Researcher: What surface does the binder cover? The target is a DUF3291 domain-containing protein from Actinomycetes.

Target sequence: MPPLPWRTKLPASPHQEYLVMASRLPLRSHRTIPRFLGLTMSVARQLEGTSGLVGYRLLAQPMRKTFWTLSAWTDRDALDAFVRTMPHLAVMGKLRTQMGPTRFTTWMAPGSALPIAWDDAMERLRRVPAPEGPASR

Starting binder: SEEEGEEILKMFVEMADAILDAIQKLEKKMKKKGGGSEEEEKELKKLYEMLALVIIQRDAFMAYLQ

Folding the sequences together gives this model.
């Protein structure tokens, strides 16, 4: 499946710095209840309407059940504000447990570097330590 | 609590799995017909957009907790 092209939500100034997030998420593709899909659609609409998101893109590898995302945010305060407005989500302390070998990283990039190339994002994600850190030295 | 945070992260993964399941069902339907209608292609694109947005919400939550 081809990648989802970069979706611009806010114009980027070439010299301004933006917070970029990249992630690699393996999924297991379990059967689901149709009501659960309706809930996921409602949650997804909130992000569409929320300020601070500059743009995003998706690379889907369905045969590997692996999904890569990139997003760019006005700044960390905008991202934090978005999280605080998620419906019925309590703010939690730092979490240790993760589902599957998830990788996640953030960095600052100028607006002229958006959209981030997938090769750049994948290389940065490859350098993130595996979630098995405590068991290995 | 830490248990509530883990439940929220699992919820986002389950939401993403639900969207993936819907994508796979629609793709199977479209292939069975020898290619999808214009309406089905638009729905497929929308499902991929929703998948991206759900994953980004999970990532934002993870970043917020750091």
């Amino acid at each position: 499946m081809p990648p989802l092209p970069w979706r611009t939500k806010l114009p980027a100034s070439p010299h301004q710095e933006y917070l970029v997030m990249a992630s690699r998420l393996p999924l297991r593709s379990h059967r689901t209840i149709p009501r659960f899909l309706g809930l996921t659609m409602s949650v997804a609409r909130q992000l569409e309407g929320t300020s601070g998101l500059v743009g995003y893109r998706l690379l889907a590898q369905p045969m590997r059940k692996t999904f890569w995302t990139l997003s760019a945010w006005t700044d960390r305060d905008a991202l934090d504000a978005f999280v605080r407005t998620m419906p019925h989500l309590a703010v939690m302390g730092k979490l240790r447990t993760q589902m599957g070998p998830t990788r996640f990283t953030t960095w600052m990039a100028p607006g002229s570097a958006l959209p981030i190339a997938w090769d750049d994002a994948m290389e940065r994600l490859r350098r993130v330590p595996a979630p098995e850190g405590p068991a290995s030295r | 609590s830490e248990e509530e945070g883990e439940e929220i992260l699992k919820m986002f993964v389950e939401m993403a799995d639900a969207i993936l399941d819907a994508i796979q069902k629609l793709e199977k339907k479209m292939k069975k017909k020898g290619g999808g209608s214009e309406e089905e292609e638009k729905e497929l694109k929308k499902l991929y957009e929703m998948l991206a947005l759900v994953i980004i919400q999970r990532d934002a939550f993870m970043a917020y907790l750091q």

Modeller: Its two helices lie across a largely hydrophobic stretch of the target's strands, helices and loops. All structures and outcomes here come from computation, so they are plausible but experimentally unconfirmed.

Researcher: Each round alters the parent, the best binder so far. What comes of Leu20Phe in the first helix with Met50Ile in the second?

Modeller: The modelled interface improves, and both swaps are kept. Phe20 retains leucine's contacts with target Leu27 and Phe67, trading Ser29 for Pro62 and Lys65. Ile50 gives up target Met41 and only grazes Thr40. The broad ring may fill its patch better, but the swaps share the credit.

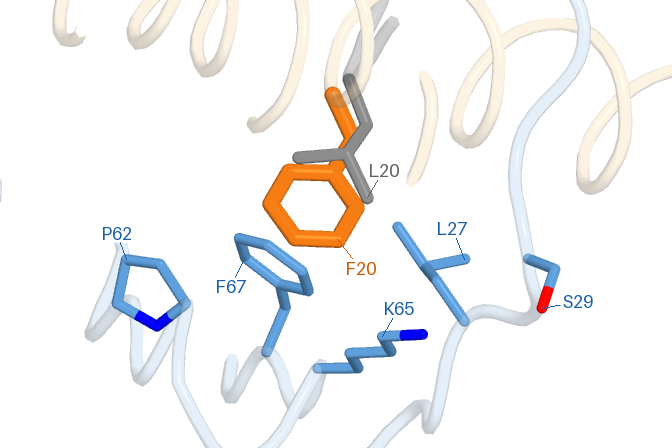
Leu20Phe beside target Leu27, Pro62, Lys65 and Phe67, with the old side chain gray, the new one orange and target residues blue. Throughout, dashed lines are the polar contacts of just the one model drawn; the discussion ignores those that don't recur across predictions.

Researcher: And Glu4Arg, near the start of the first helix?

Modeller: It is predicted to be neutral, so the parent stays. Glu4 has no lasting contact in this parent, and arginine merely brushes target His88. Charge seems to matter little at this edge.

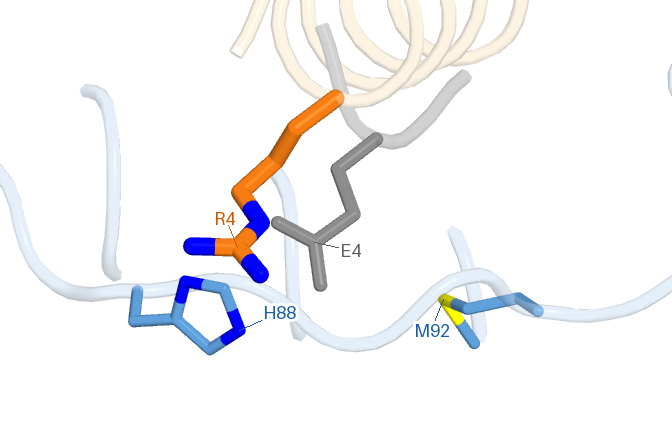
Glu4Arg with target His88 and Met92.

Researcher: What about Met11Arg with Asp21Glu, both in the first helix?

Modeller: The ranking holds steady, and neither is adopted. Position 11 moves from target His88 to Leu89 and hydrogen-bonds to the Met92 backbone. Glu21 keeps aspartate's bond to target Thr32 and also reaches its backbone. The added bonds may only repay the cost of displacing water.

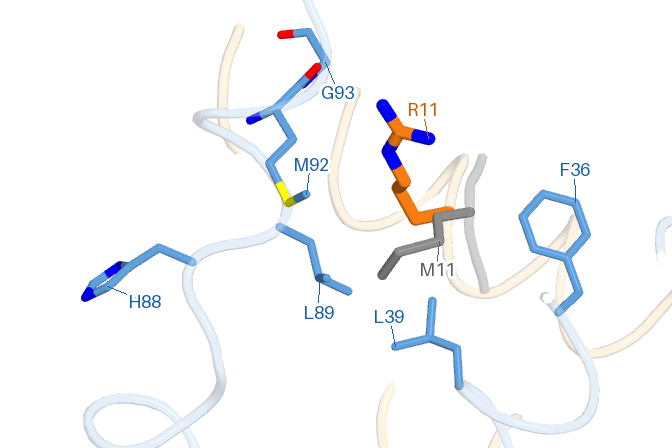
Met11Arg with target His88, Leu89 and Met92.

Researcher: How does Ala18Asn in the first helix fare with Leu53Met in the second?

Modeller: The pair ranks level with the parent and is dropped. Asn18 hydrogen-bonds to the backbone of target Ile33, where alanine has no steady partner. Met53 stays against target Ala44, Leu47 and Glu48 but loses Tyr56, so gains and losses may cancel.

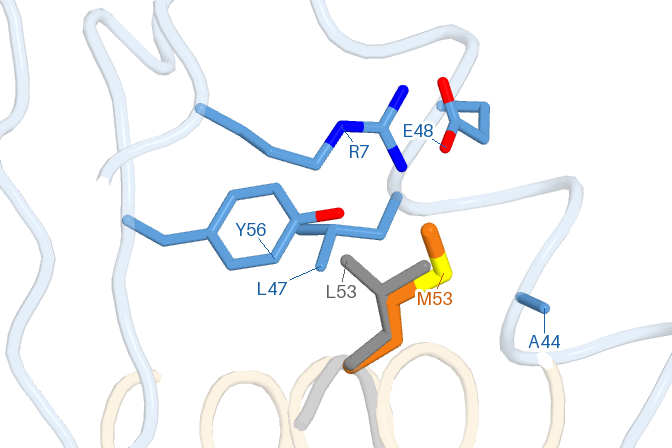
Leu53Met with target Ala44, Leu47, Glu48 and Tyr56.

Researcher: What does Arg58Gly do in the second helix?

Modeller: The modelled interface deteriorates sharply, so arginine stays. It rests against target Leu25, whereas the glycine variant cannot be placed reliably. Glycine removes the side chain and tends to destabilize helices, and either could contribute.

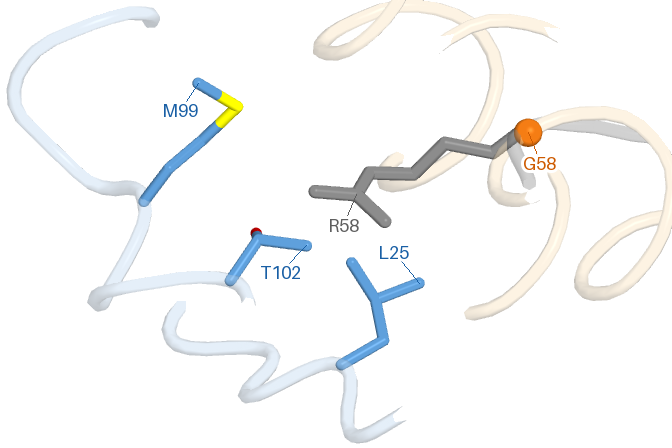
Arg58Gly with target Leu25, Met99 and Thr102.

Researcher: And Phe20Met, back in the first helix?

Modeller: That underperforms in silico and is discarded. Phe20 lies among target Leu27, Pro62, Lys65 and Phe67, but the methionine variant's position is uncertain. Along with the first round, this suggests that the patch prefers an aromatic ring to a non-aromatic hydrophobic chain.

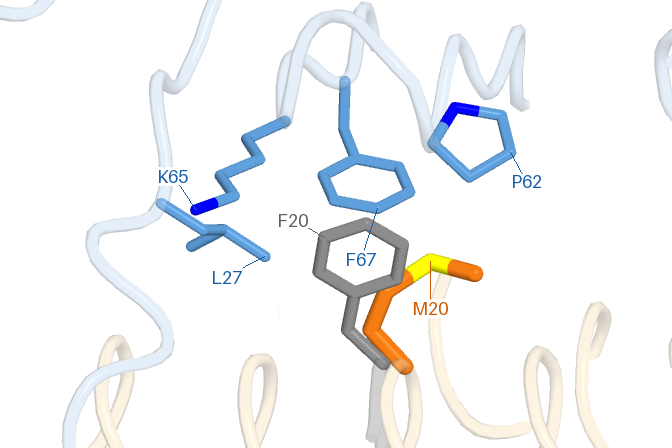
Phe20Met with target Leu27, Pro62, Lys65 and Phe67.

Researcher: What follows from Glu14Leu in the first helix with Leu44Gly in the second?

Modeller: There is no real change in rank, and the parent stands. Position 14 exchanges target Phe36 for Leu95 and Thr97, while position 44 loses target Met1. Either these contacts count for little or the swaps offset each other.

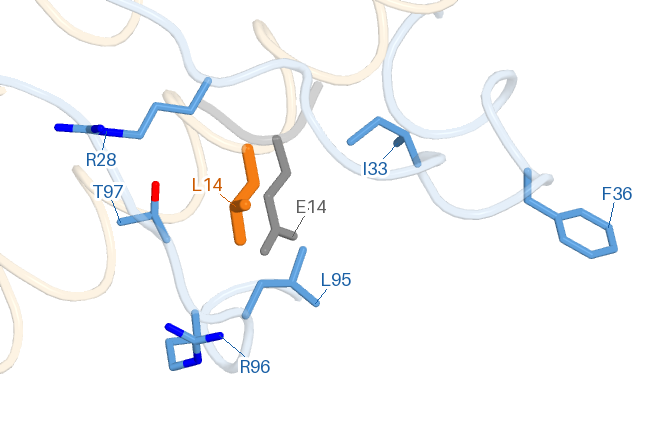
Glu14Leu with target Phe36, Leu95 and Thr97.

Researcher: How about Arg58Tyr?

Modeller: It ranks worse and is set aside. Arginine's contact with target Leu25 gives way to an arrangement too uncertain to interpret. Since both glycine and tyrosine lose ground, the site may need arginine's flexible reach or its charge, beyond mere bulk.

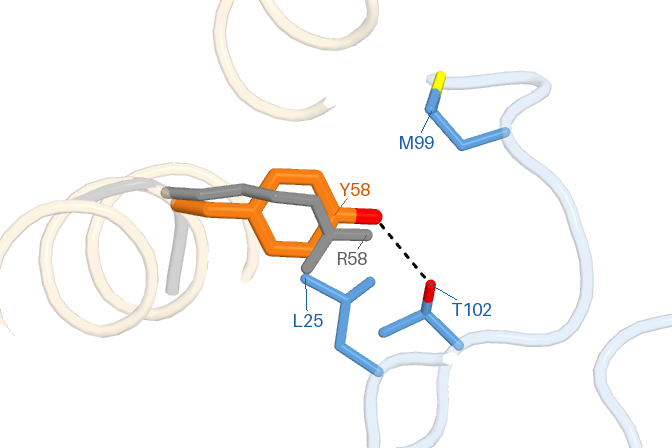
Arg58Tyr with target Leu25, Met99 and Thr102.

Researcher: And Phe61Tyr, late in the second helix?

Modeller: This swap is predicted to be beneficial and enters the parent. Both rings touch target Val83, and the hydroxyl shows no new hydrogen bond. Elsewhere, binder Phe12 gains target Leu89 and binder Asp17 gains target His30. The binder may settle differently, but the local contacts do not explain the improvement.

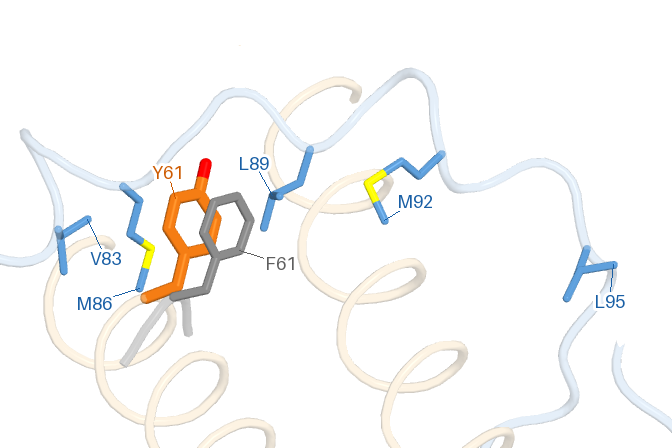
Phe61Tyr with target Val83, Met86 and Leu89.

Researcher: What happens with Asp59Glu, in the same helix?

Modeller: It ranks far worse, and aspartate is retained. Asp59 fits against Met21 and Phe104 on the target's strands and hydrogen-bonds to Ser23. No dependable placement emerges with glutamate. The charge is unchanged, so the extra methylene probably overshoots a tight polar site.

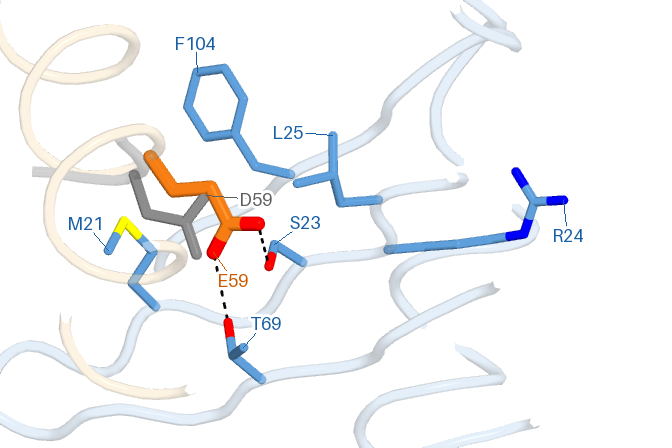
Asp59Glu with target Met21, Ser23, Thr69 and Phe104.

Researcher: What does Arg58Tyr give now that the parent carries Tyr61?

Modeller: It is predicted to be strongly deleterious, leaving the parent unchanged. Here Arg58 both touches target Leu25 and hydrogen-bonds to Thr102, while the tyrosine variant again has no trustworthy placement. Having that bond to lose might explain the steeper fall.

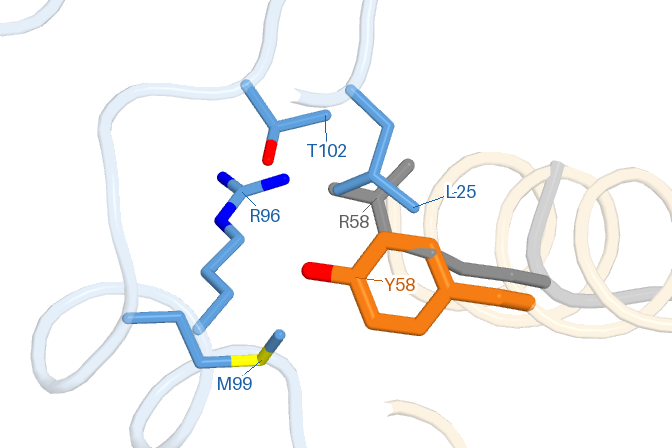
Arg58Tyr in the Tyr61 parent, with target Leu25 and Thr102.

Researcher: And Asp17Ile, in the first helix?

Modeller: It outperforms the parent in silico and replaces it. Aspartate touches target His30 and makes a salt bridge and a backbone hydrogen bond with Arg28. Isoleucine trades these for target Leu27. Binder Lys10 also gains a bond to the backbone of target Leu95, though binder Ala18, Phe20 and Asp21 lose some loop contacts. Covering a leucine may be worth more than a salt bridge competing with water.

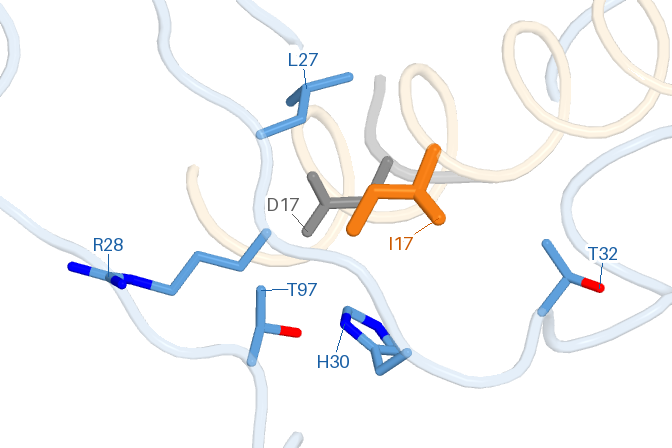
Asp17Ile with target Leu27, Arg28 and His30.

Researcher: What about Leu51Gln, in the second helix?

Modeller: The ranking is essentially unmoved, so leucine remains. Both side chains meet target Leu58 and Phe67. Glutamine's methylenes can probably supply similar contact despite its polar tip.

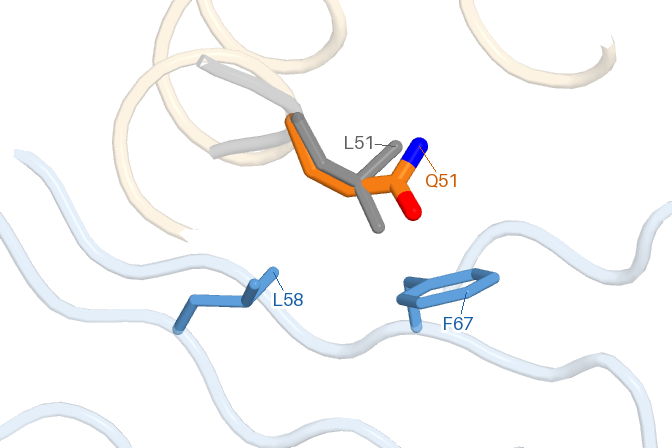
Leu51Gln with target Leu58 and Phe67.

Researcher: How do Met11Trp and Tyr61Ile fare together, one in each helix?

Modeller: The modelled interface deteriorates markedly, and neither is kept. Trp11 retains target Phe36, Met92 and Leu95 but loses Leu89. Ile61 retains target Met86 but loses Val83. Binder Met15 also loses its backbone bond to target Thr40. Tryptophan may crowd its site, or isoleucine may underfill the other, and this round cannot separate the two.

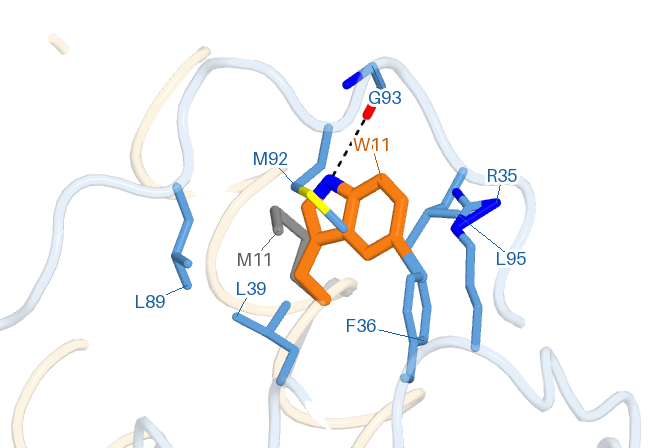
Met11Trp with target Phe36, Leu89, Met92 and Leu95.

Researcher: And Val13Tyr, in the first helix?

Modeller: The design ranks better and becomes the parent. Valine reaches only target Thr97 and Met99. Tyrosine keeps those, extends to Leu25 and Leu27, and hydrogen-bonds to the backbones of Pro26, Arg28 and Gly100. It appears to fill a gap between target loops, burying its ring while satisfying its hydroxyl.

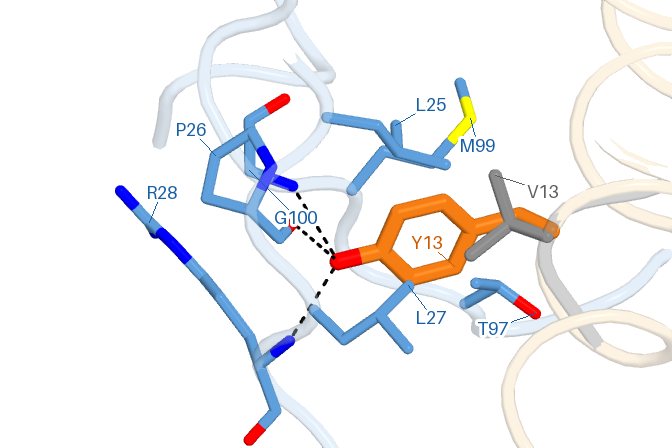
Val13Tyr with target Leu25, Pro26, Leu27, Arg28, Thr97, Met99 and Gly100.

Researcher: What comes of Leu53Lys with Gln57Ala, in the second helix?

Modeller: Together they are predicted to be beneficial, and both are carried forward. Lys53 keeps target Leu47 and Tyr56, adds Ala44 and forms a salt bridge with Glu48. It also approaches the like-charged target Arg7, which loses its bridge to binder Glu49. Ala57 keeps only target Phe82, shedding Val43, Leu47 and Met86, including a bond to the Val43 backbone. The new charge pair could help, as could removing an amide from hydrophobic surroundings, but neither is isolated.

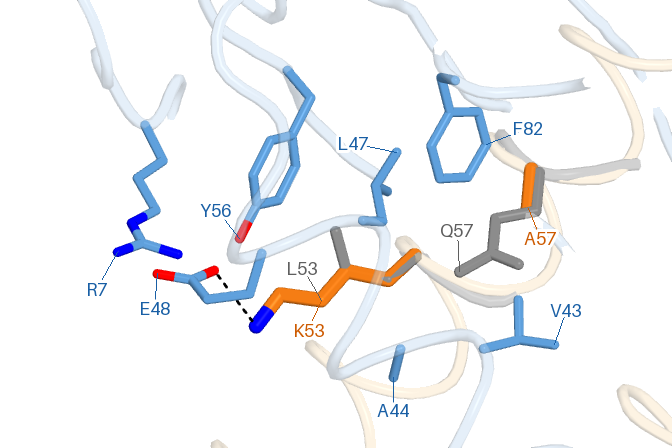
Leu53Lys and Gln57Ala with target Arg7, Val43, Leu47, Glu48, Tyr56 and Phe82.

Researcher: Which design is best overall?

Modeller: This last one, which ranks far better than the start and has a confidently predicted interface. It carries Val13Tyr, Asp17Ile, Leu20Phe, Met50Ile, Leu53Lys, Gln57Ala and Phe61Tyr.

Final binder: SEEEGEEILKMFYEMAIAIFDAIQKLEKKMKKKGGGSEEEEKELKKLYEILAKVIIARDAYMAYLQ

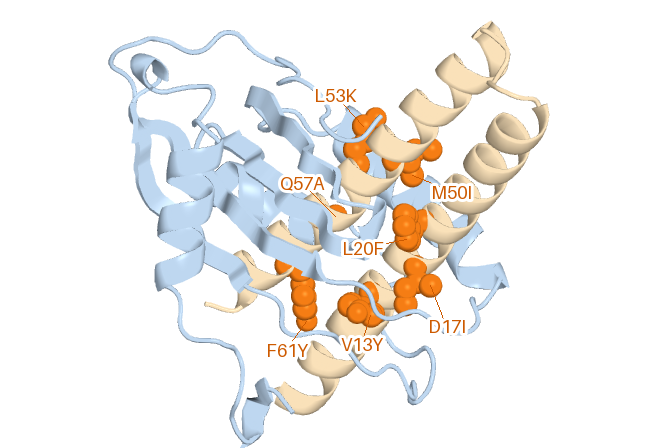
The final complex, with the target pale blue, the binder pale orange and side chains that differ from the start as orange spheres.

Researcher: So what does this target want from a binder?

Modeller: In the binder's first helix, the predictions favor covering target Leu27 with tyrosine at 13, which also bonds to loop backbones, a hydrophobic residue at 17 and an aromatic ring at 20. In the second, they favor arginine at 58 beside target Leu25 and Thr102, the short aspartate at 59 by target Ser23, and tyrosine at 61 against target Val83. Lysine at 53, near target Glu48, and alanine at 57 are supported only as a pair.

Binder positions 4 and 51 tolerate the swaps tried. The predictions argue against methionine at 20, glycine or tyrosine at 58, glutamate at 59, and combining tryptophan at 11 with isoleucine at 61.